The target was an HTH crp-type domain-containing protein, with this sequence: MLDALSFKIHWFSLLLQVMGTQSVEGRLGILLLGLGTAYGAETEDGLLIRYTFTQSDLAKMIGVSRQWVNNALGQFQKKGALSIVKGRFLIRNKKILKESLGPVD

The starting design was a 91-residue minibinder: MEELLEELFEGLSPEEAEEMRRKMARFEEDMRDLSAIFRERAARRYLRLARRAGGGSSPSTEEAAERMAKEAAEQFEEMWKYLVMFLMEMP

Modelled complex:
């Protein structure tokens, strides 16, 4: 079976392939959904990501500037996809995040 | 004693087991939905590219676009699995 290093190299390669086809909104949507899966707590208002992640943290994870993350988060908030509650992200509408996906033309 | 303690440390409490079930349910639902969206959009993109190259909307062109879209969606699903596993292992 693959060891831990080989596993990480494989997933980074796959991540670059898939993420490279996505806009900043698409990359951020995928990341937020993944964080929701890993750290989410179900609430009446949506899926609350239980830990704080700065915009700088998110930018490093998806390989873009903090300014681009800020703009994309603003668009998701405007669309009603998410809100920020006491410094944590609350996913209000997964469909809006999921529909940010797609290869760029 | 050490052997017994190791088994206890590997066991999940009822609360931990419930949290794991919720994570697995979210993982599977999201993978299904995202894969379907990605596949549909990839197929549309491949068809647009084929039409720009002078191909028509023939059955063979549509079949090729769908096969390529299916492969792209499978790559997306594999990426999704690794992404979630990576995030769950972050301290």
């Amino acid at each position: 079976m693959l060891d831990a290093l080989s596993f990480k190299i494989h997933w980074f390669s796959l991540l670059l392939q898939v993420m490279g086809t996505q806009s900043v909104e698409g990359r951020l949507g995928i990341l937020l959904l993944g964080l929701g899966t890993a750290y989410g707590a179900e609430t009446e208002d949506g899926l609350l990501i239980r830990y704080t992640f700065t915009q700088s943290d998110l930018a490093k994870m998806i390989g873009v500037s903090r300014q681009w993350v800020n703009n994309a988060l603003g668009q998701f908030q405007k669309k009603g996809a998410l809100s920020i509650v006491k410094g944590r992200f609350l996913i209000r509408n997964k469909k809006i995040l999921k529909e940010s996906l797609g290869p760029v033309d | 004693m050490e052997e017994l303690l190791e088994e206890l440390f590997e066991g999940l409490s009822p609360e931990e087991a419930e949290e794991m079930r919720r994570k697995m349910a979210r993982f599977e639902e999201d993978m299904r939905d995202l894969s379907a969206i990605f596949r549909e959009r990839a197929a549309r993109r491949y068809l647009r590219l084929a039409r720009r190259a002078g191909g028509g909307s023939s059955p063979s062109t549509e079949e090729a676009a769908e096969r390529m879209a299916k492969e792209a969606a499978e790559q997306f699903e594999e990426m999704w699995k690794y992404l979630v596993m990576f995030l769950m292992e972050m301290p």

The binder met the target with its second and third helices. Helix 2 ran along target residues Gly36 to Glu42 and the stretch from Lys94 to Asp105, mixing salt bridges and hydrogen bonds with nonpolar packing. Helix 3 lay against a largely hydrophobic surface that included the target's Trp11, Leu14, Val18 and Ile30.

Every structure and binding outcome here was computed, and none was measured. Each trial made one change to the reference, meaning the best design so far, and was compared with it.

Trial 1 changed methionine 90 to aspartate. The methionine, in the binder's tail, had rested against the target's Phe53 and Met61. The variant was predicted to bind far worse and was dropped. No reliable bound structure emerged, so its contacts could not be read. A carboxylate was probably costly beside these nonpolar residues, which could not replace the water it would shed.

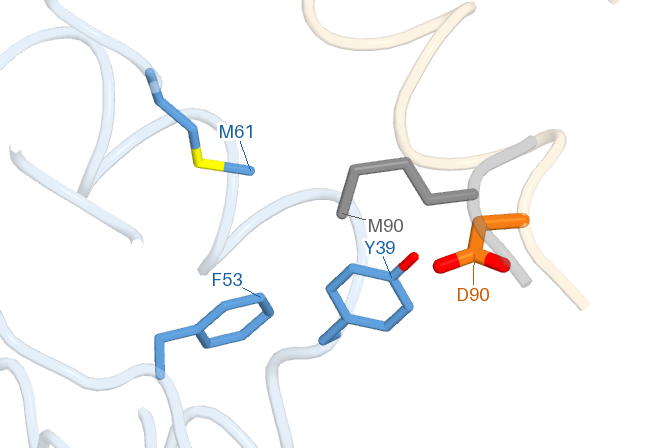
Methionine 90 to aspartate, overlaid on the reference pose near Tyr39, Phe53 and Met61, with the old side chain gray, the new one orange and target residues blue. Dashes in these pictures mark polar contacts in a single prediction; only those that persist from model to model count as bonds in the text.

Trial 2 changed lysine 23 to histidine in helix 2, where the lysine had hydrogen-bonded to the backbone of target Ala38. Given this change, binding was expected to diminish, and the reference stood. Histidine only grazed target Thr37, Ala38 and Gly40, and the binder's Arg26 lost its bonds to the backbone of target Gly36 and Thr37. The shorter, stiffer side chain probably could not reproduce lysine's reach.

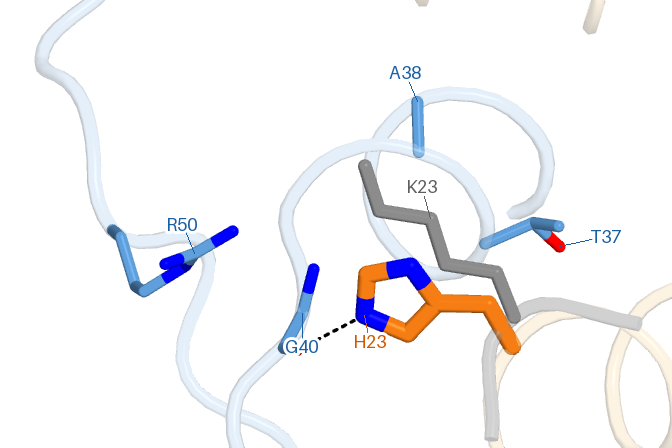
Lysine 23 to histidine, with target Thr37, Ala38, Gly40 and Arg50.

Trial 3 changed arginine 26 to leucine. This helix 2 arginine had hydrogen-bonded to the target backbone at Gly36, Thr37 and Gly40, formed a salt bridge with Glu42 and packed against Leu47. For the leucine variant, predicted binding was lower, and it was set aside. Leucine made only glancing contact with target Glu42 and Lys94. Lacking both charge and hydrogen-bond donors, it seemed ill suited to this oxygen-rich patch.

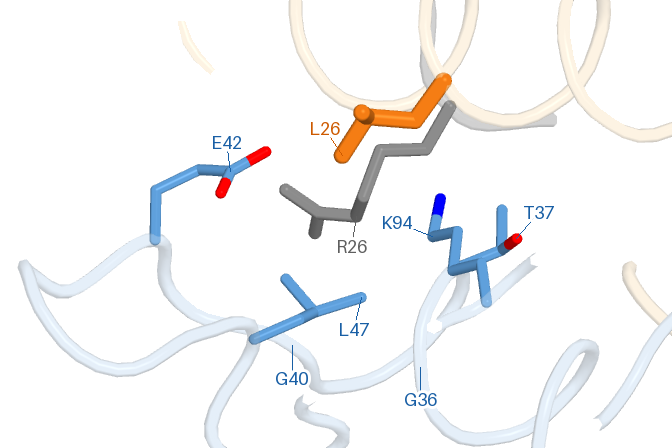
Arginine 26 to leucine, with target Gly36, Thr37, Gly40, Glu42, Leu47 and Lys94.

Trial 4 changed tryptophan 80 to tyrosine in helix 3. The tryptophan had lain against the target's Ile30, Leu33 and Gly34. The variant was predicted to bind better and became the reference. Tyrosine kept only the Ile30 contact, while among other shifts the binder's Arg45 gained a salt bridge to target Asp105. The smaller ring may have let the binder settle more comfortably against the target helix, although the contacts alone did not explain the gain.

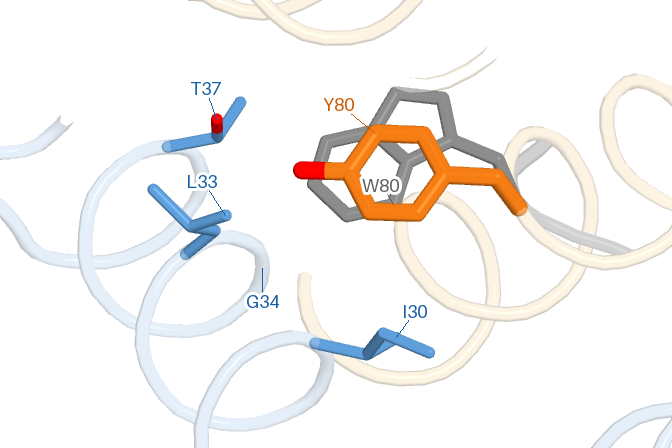
Tryptophan 80 to tyrosine, with target Ile30, Leu33, Gly34 and Thr37.

Trial 5 changed isoleucine 37 to tyrosine in helix 2, where isoleucine had packed against target Lys98 and Leu101. With this change, the expected binding was weaker, so isoleucine stayed. Tyrosine kept Lys98 and hydrogen-bonded to target Glu99, but both it and the binder's Phe38 lost hold of target Leu101. The new polar contact apparently did not repay the disturbed nonpolar packing.

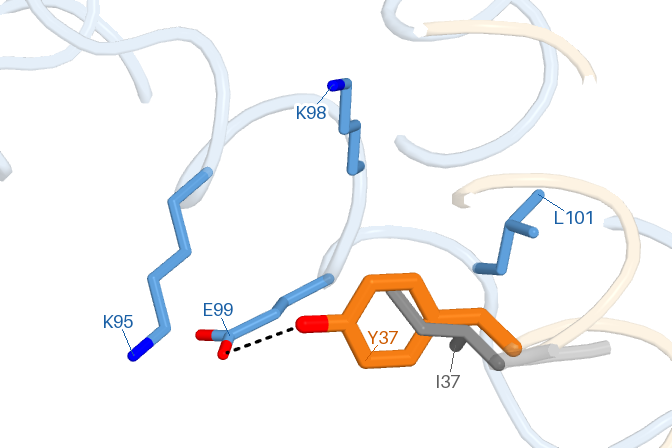
Isoleucine 37 to tyrosine, with target Lys95, Lys98, Glu99 and Leu101.

Trial 6 changed phenylalanine 76 to glycine. The ring had projected from helix 3 among the target's Val18, Ile30 and Leu101. For glycine, computed binding was far lower, and the change was rejected. The position made no lasting contact with the target, and new packing by the binder's Met79 and Tyr80 did not compensate. Removing the ring probably vacated a closely fitted hydrophobic pocket, and glycine may also have loosened the helix.

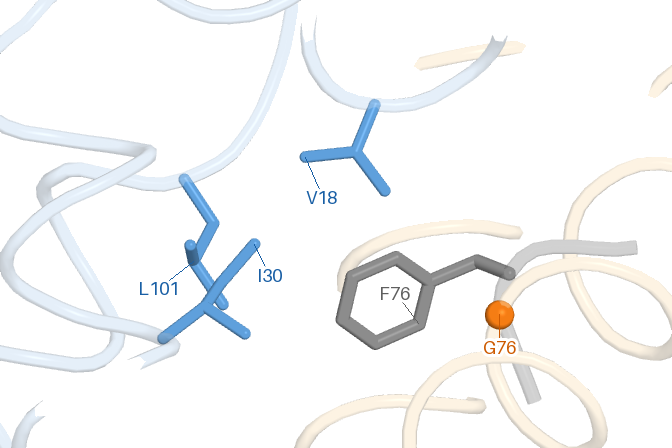
Phenylalanine 76 to glycine, with target Val18, Ile30 and Leu101.

Trial 7 changed arginine 45 to tyrosine in helix 2. The arginine had packed against target Pro103 and paired with Asp105. The variant brought no predicted gain or loss to speak of, and the reference stood. Tyrosine merely brushed target Val104. The lost salt bridge, at the very end of the target chain, was probably worth little, as is common for ion pairs exposed to water.

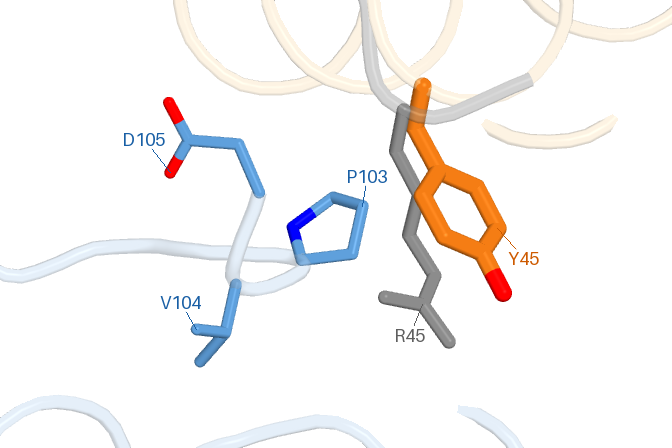
Arginine 45 to tyrosine, with target Pro103, Val104 and Asp105.

Trial 8 changed phenylalanine 38 to aspartate, replacing a helix 2 ring that had leaned on target Leu101. Given aspartate, binding was expected to fall steeply, and the variant was discarded. The complex could not be modelled with confidence. The likely cause was the exchange of a large nonpolar group for a small charged one beside a leucine, though lost packing and added charge could not be separated.

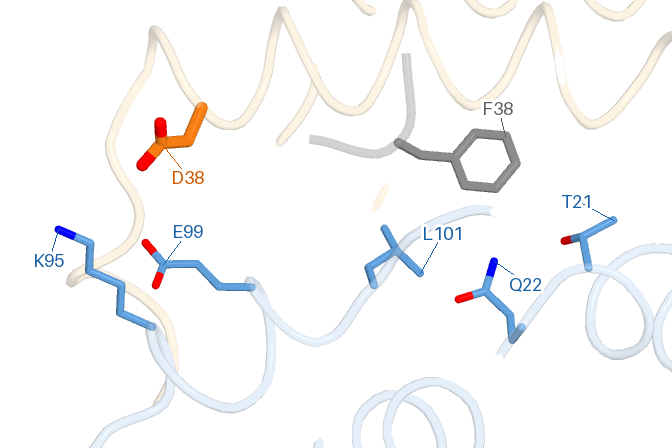
Phenylalanine 38 to aspartate, overlaid on the reference pose, with target Thr21, Gln22, Lys95, Glu99 and Leu101.

Trial 9 changed phenylalanine 27 to asparagine in helix 2, where the ring had only skimmed target Thr37. For this variant, predicted binding held about steady, and phenylalanine was retained. Asparagine touched Thr37 just as lightly, suggesting that the position contributed little directly. The binder's Arg26 lost some of its contacts while Leu4, Leu83 and Val84 gained packing, and these shifts may have offset one another.

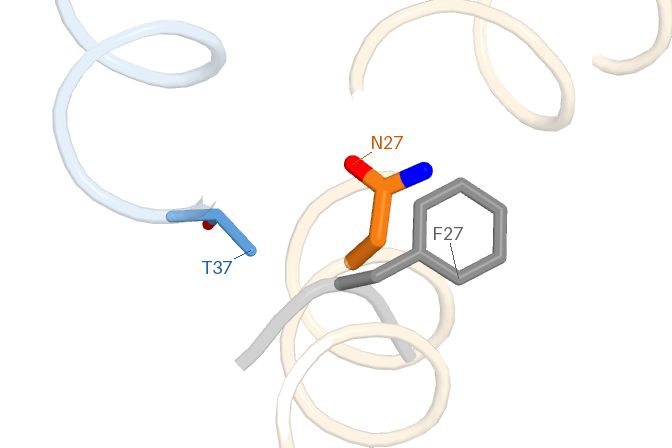
Phenylalanine 27 to asparagine, with target Thr37.

Trial 10 changed aspartate 30 to glutamate. From helix 2, the aspartate had packed against target Lys94 and Lys98 and formed salt bridges with both. The variant was predicted to bind far worse and was dropped. Glutamate preserved the salt bridges but no longer packed against Lys98. So modest a difference did not readily explain the large loss, but the extra methylene may have spoiled a close fit between the lysines.

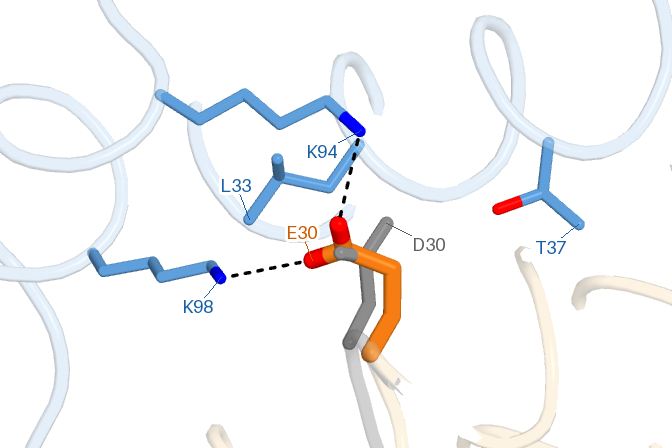
Aspartate 30 to glutamate, with target Leu33, Thr37, Lys94 and Lys98.

Trial 11 changed glutamine 75 to asparagine in helix 3. The glutamine had made only faint contact with target Leu14 and Val18. With the shorter amide, expected binding was essentially unaltered, and the reference stood. Asparagine packed against target Leu14 and hydrogen-bonded to Gln17. A bond at the interface's edge may have done little more than replace one to water.

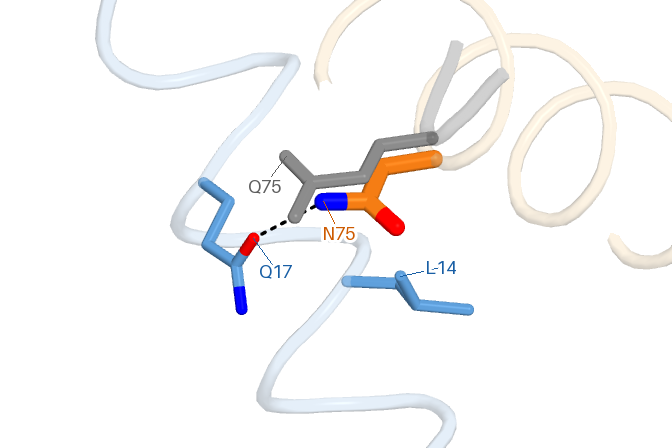
Glutamine 75 to asparagine, with target Leu14 and Gln17.

Trial 12 changed aspartate 30 to alanine, removing the carboxylate that had paired with target Lys94 and Lys98. For alanine, computed binding was far lower, so aspartate remained. No dependable binding arrangement was found. Taken with the glutamate result, this suggested that the lysines needed a negative charge held at aspartate's particular length.

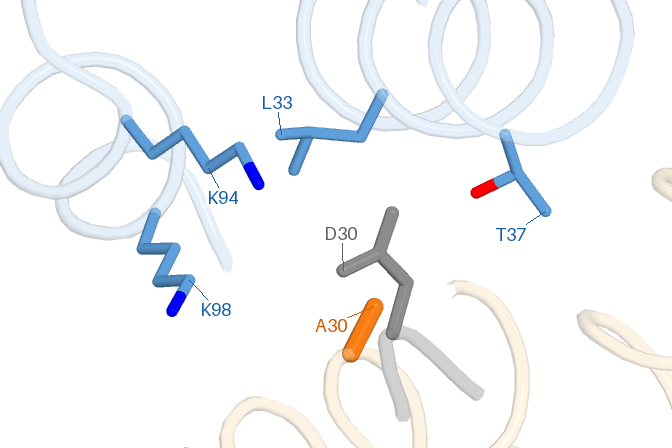
Aspartate 30 to alanine, with target Leu33, Thr37, Lys94 and Lys98.

Trial 13 changed methionine 90 to alanine, shortening the tail residue that had contacted target Phe53 and Met61. The variant was predicted to bind about as well as the reference and was not adopted. Alanine had no persistent contact with the target, so methionine's packing appeared dispensable. The large loss with aspartate in trial 1 therefore more likely came from introducing the charge.

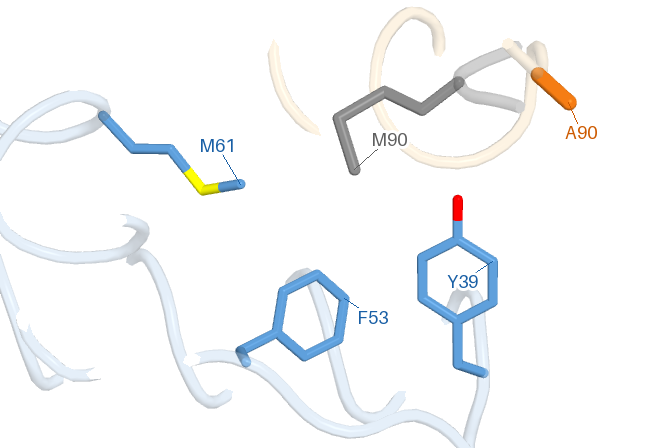
Methionine 90 to alanine, with target Tyr39, Phe53 and Met61.

Trial 14 changed phenylalanine 76 to tyrosine, adding a hydroxyl to the ring that had sat among target Val18, Ile30 and Leu101. Given tyrosine, binding was expected to be greatly diminished, and the change was rejected. Of those partners, the ring kept only Ile30. The pocket probably offered neither room nor a hydrogen-bond partner for the hydroxyl. Together with the glycine result, this pointed to a need for both the right size and a nonpolar surface.

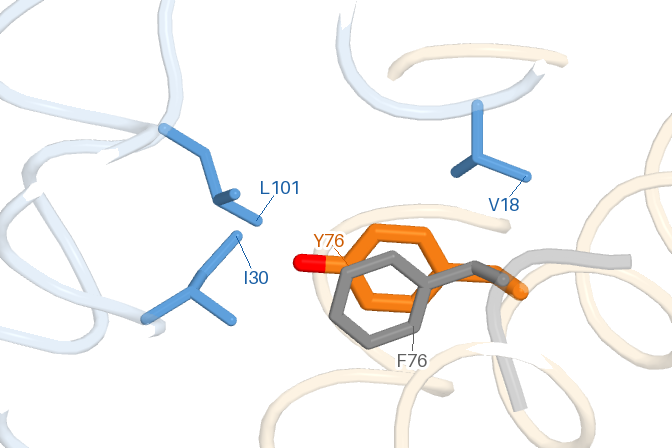
Phenylalanine 76 to tyrosine, with target Val18, Ile30 and Leu101.

Trial 15 changed arginine 41 to glycine in helix 2. The arginine had packed against target Glu99 and hydrogen-bonded to the backbone of Glu99 and Leu101. For glycine, predicted binding was roughly steady, and the reference stood. Glycine scarcely reached target Pro103, and the binder's Phe38 shifted from target Leu101 to Val18. The arginine's bonds may have barely repaid the cost of immobilizing a long side chain.

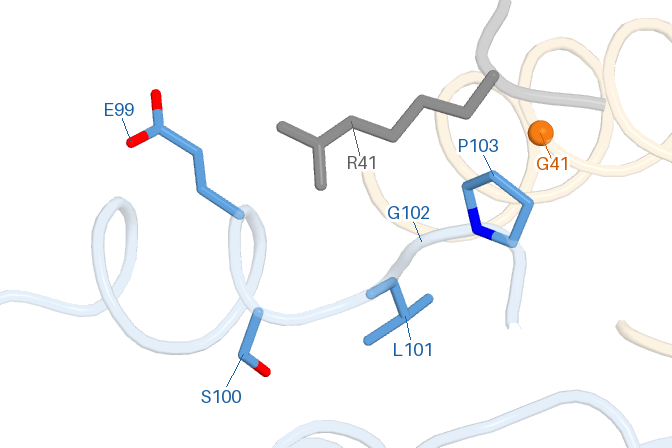
Arginine 41 to glycine, with target Glu99, Ser100, Leu101, Gly102 and Pro103.

Trial 16 changed alanine 42 to asparagine in helix 2, where alanine had only just reached target Pro103. The variant was predicted to bind better and became the reference, with Tyr80 carried along. Asparagine packed against Pro103 and hydrogen-bonded to the backbone of target Val104. Its short amide probably helped secure the target's terminal loop, even though the binder's Arg45 lost its salt bridge to target Asp105.

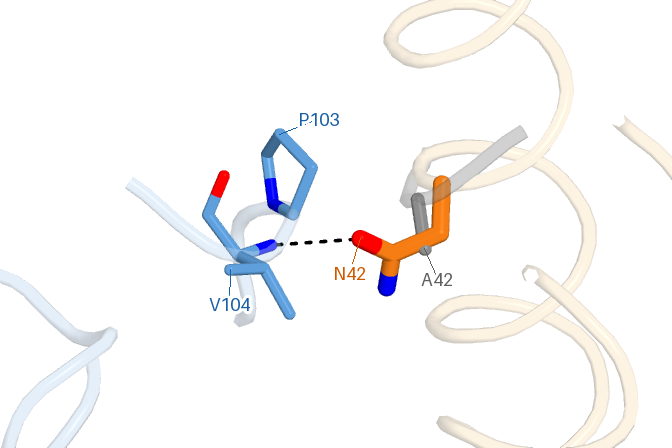
Alanine 42 to asparagine, with target Pro103 and Val104.

Trial 17 changed proline 91 to glutamine at the binder's C terminus, where proline had made no sustained target contact. With glutamine, expected binding was little altered, and proline stayed. The new side chain only grazed target Tyr39, probably too loosely to matter.

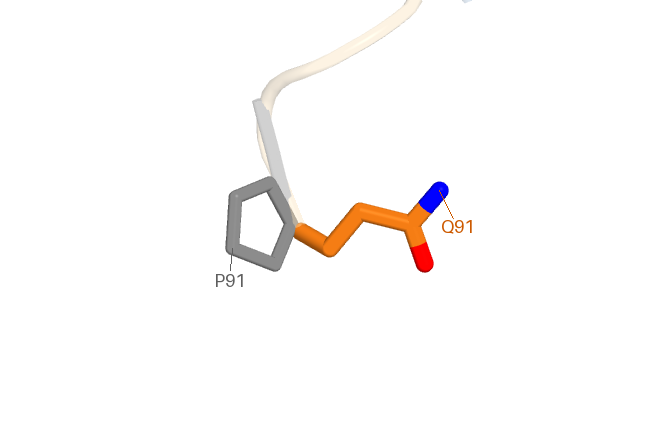
Proline 91 to glutamine, with no target residue near enough to be drawn.

The best design combined tryptophan 80 to tyrosine with alanine 42 to asparagine, and was predicted to bind far better than the start, with a confidently modelled interface.

Its sequence was: MEELLEELFEGLSPEEAEEMRRKMARFEEDMRDLSAIFRERNARRYLRLARRAGGGSSPSTEEAAERMAKEAAEQFEEMYKYLVMFLMEMP

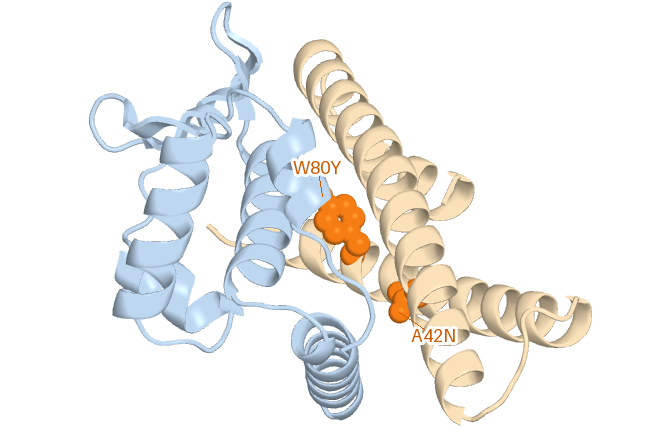
The final complex, with the target pale blue, the binder pale orange and the side chains that differ from the start shown as orange spheres.

Against this target, the predictions favored closely fitted nonpolar packing supported by well-placed polar groups. The binder positions most clearly carrying the interface were Phe76, among target Val18, Ile30 and Leu101; Phe38, beside target Leu101; and Asp30, between target Lys94 and Lys98. Long, positively charged side chains at binder positions 23 and 26 suited the target's backbone from Gly36 to Gly40, and the compact Ile37 did better than tyrosine. Tyrosine was preferred to tryptophan at 80, against target Ile30, and asparagine to alanine at 42, within reach of the target's Val104 backbone.

Binder positions 27, 41, 45, 75 and 91 tolerated the replacements tried, and 90 tolerated alanine. The remaining helix 3 contacts, including Met79, Tyr82 and Leu87, were never tested directly. The predictions argued most strongly against aspartate at 38 or 90, against removing the ring at 76 or adding a hydroxyl to it, and against lengthening or neutralizing the side chain at 30.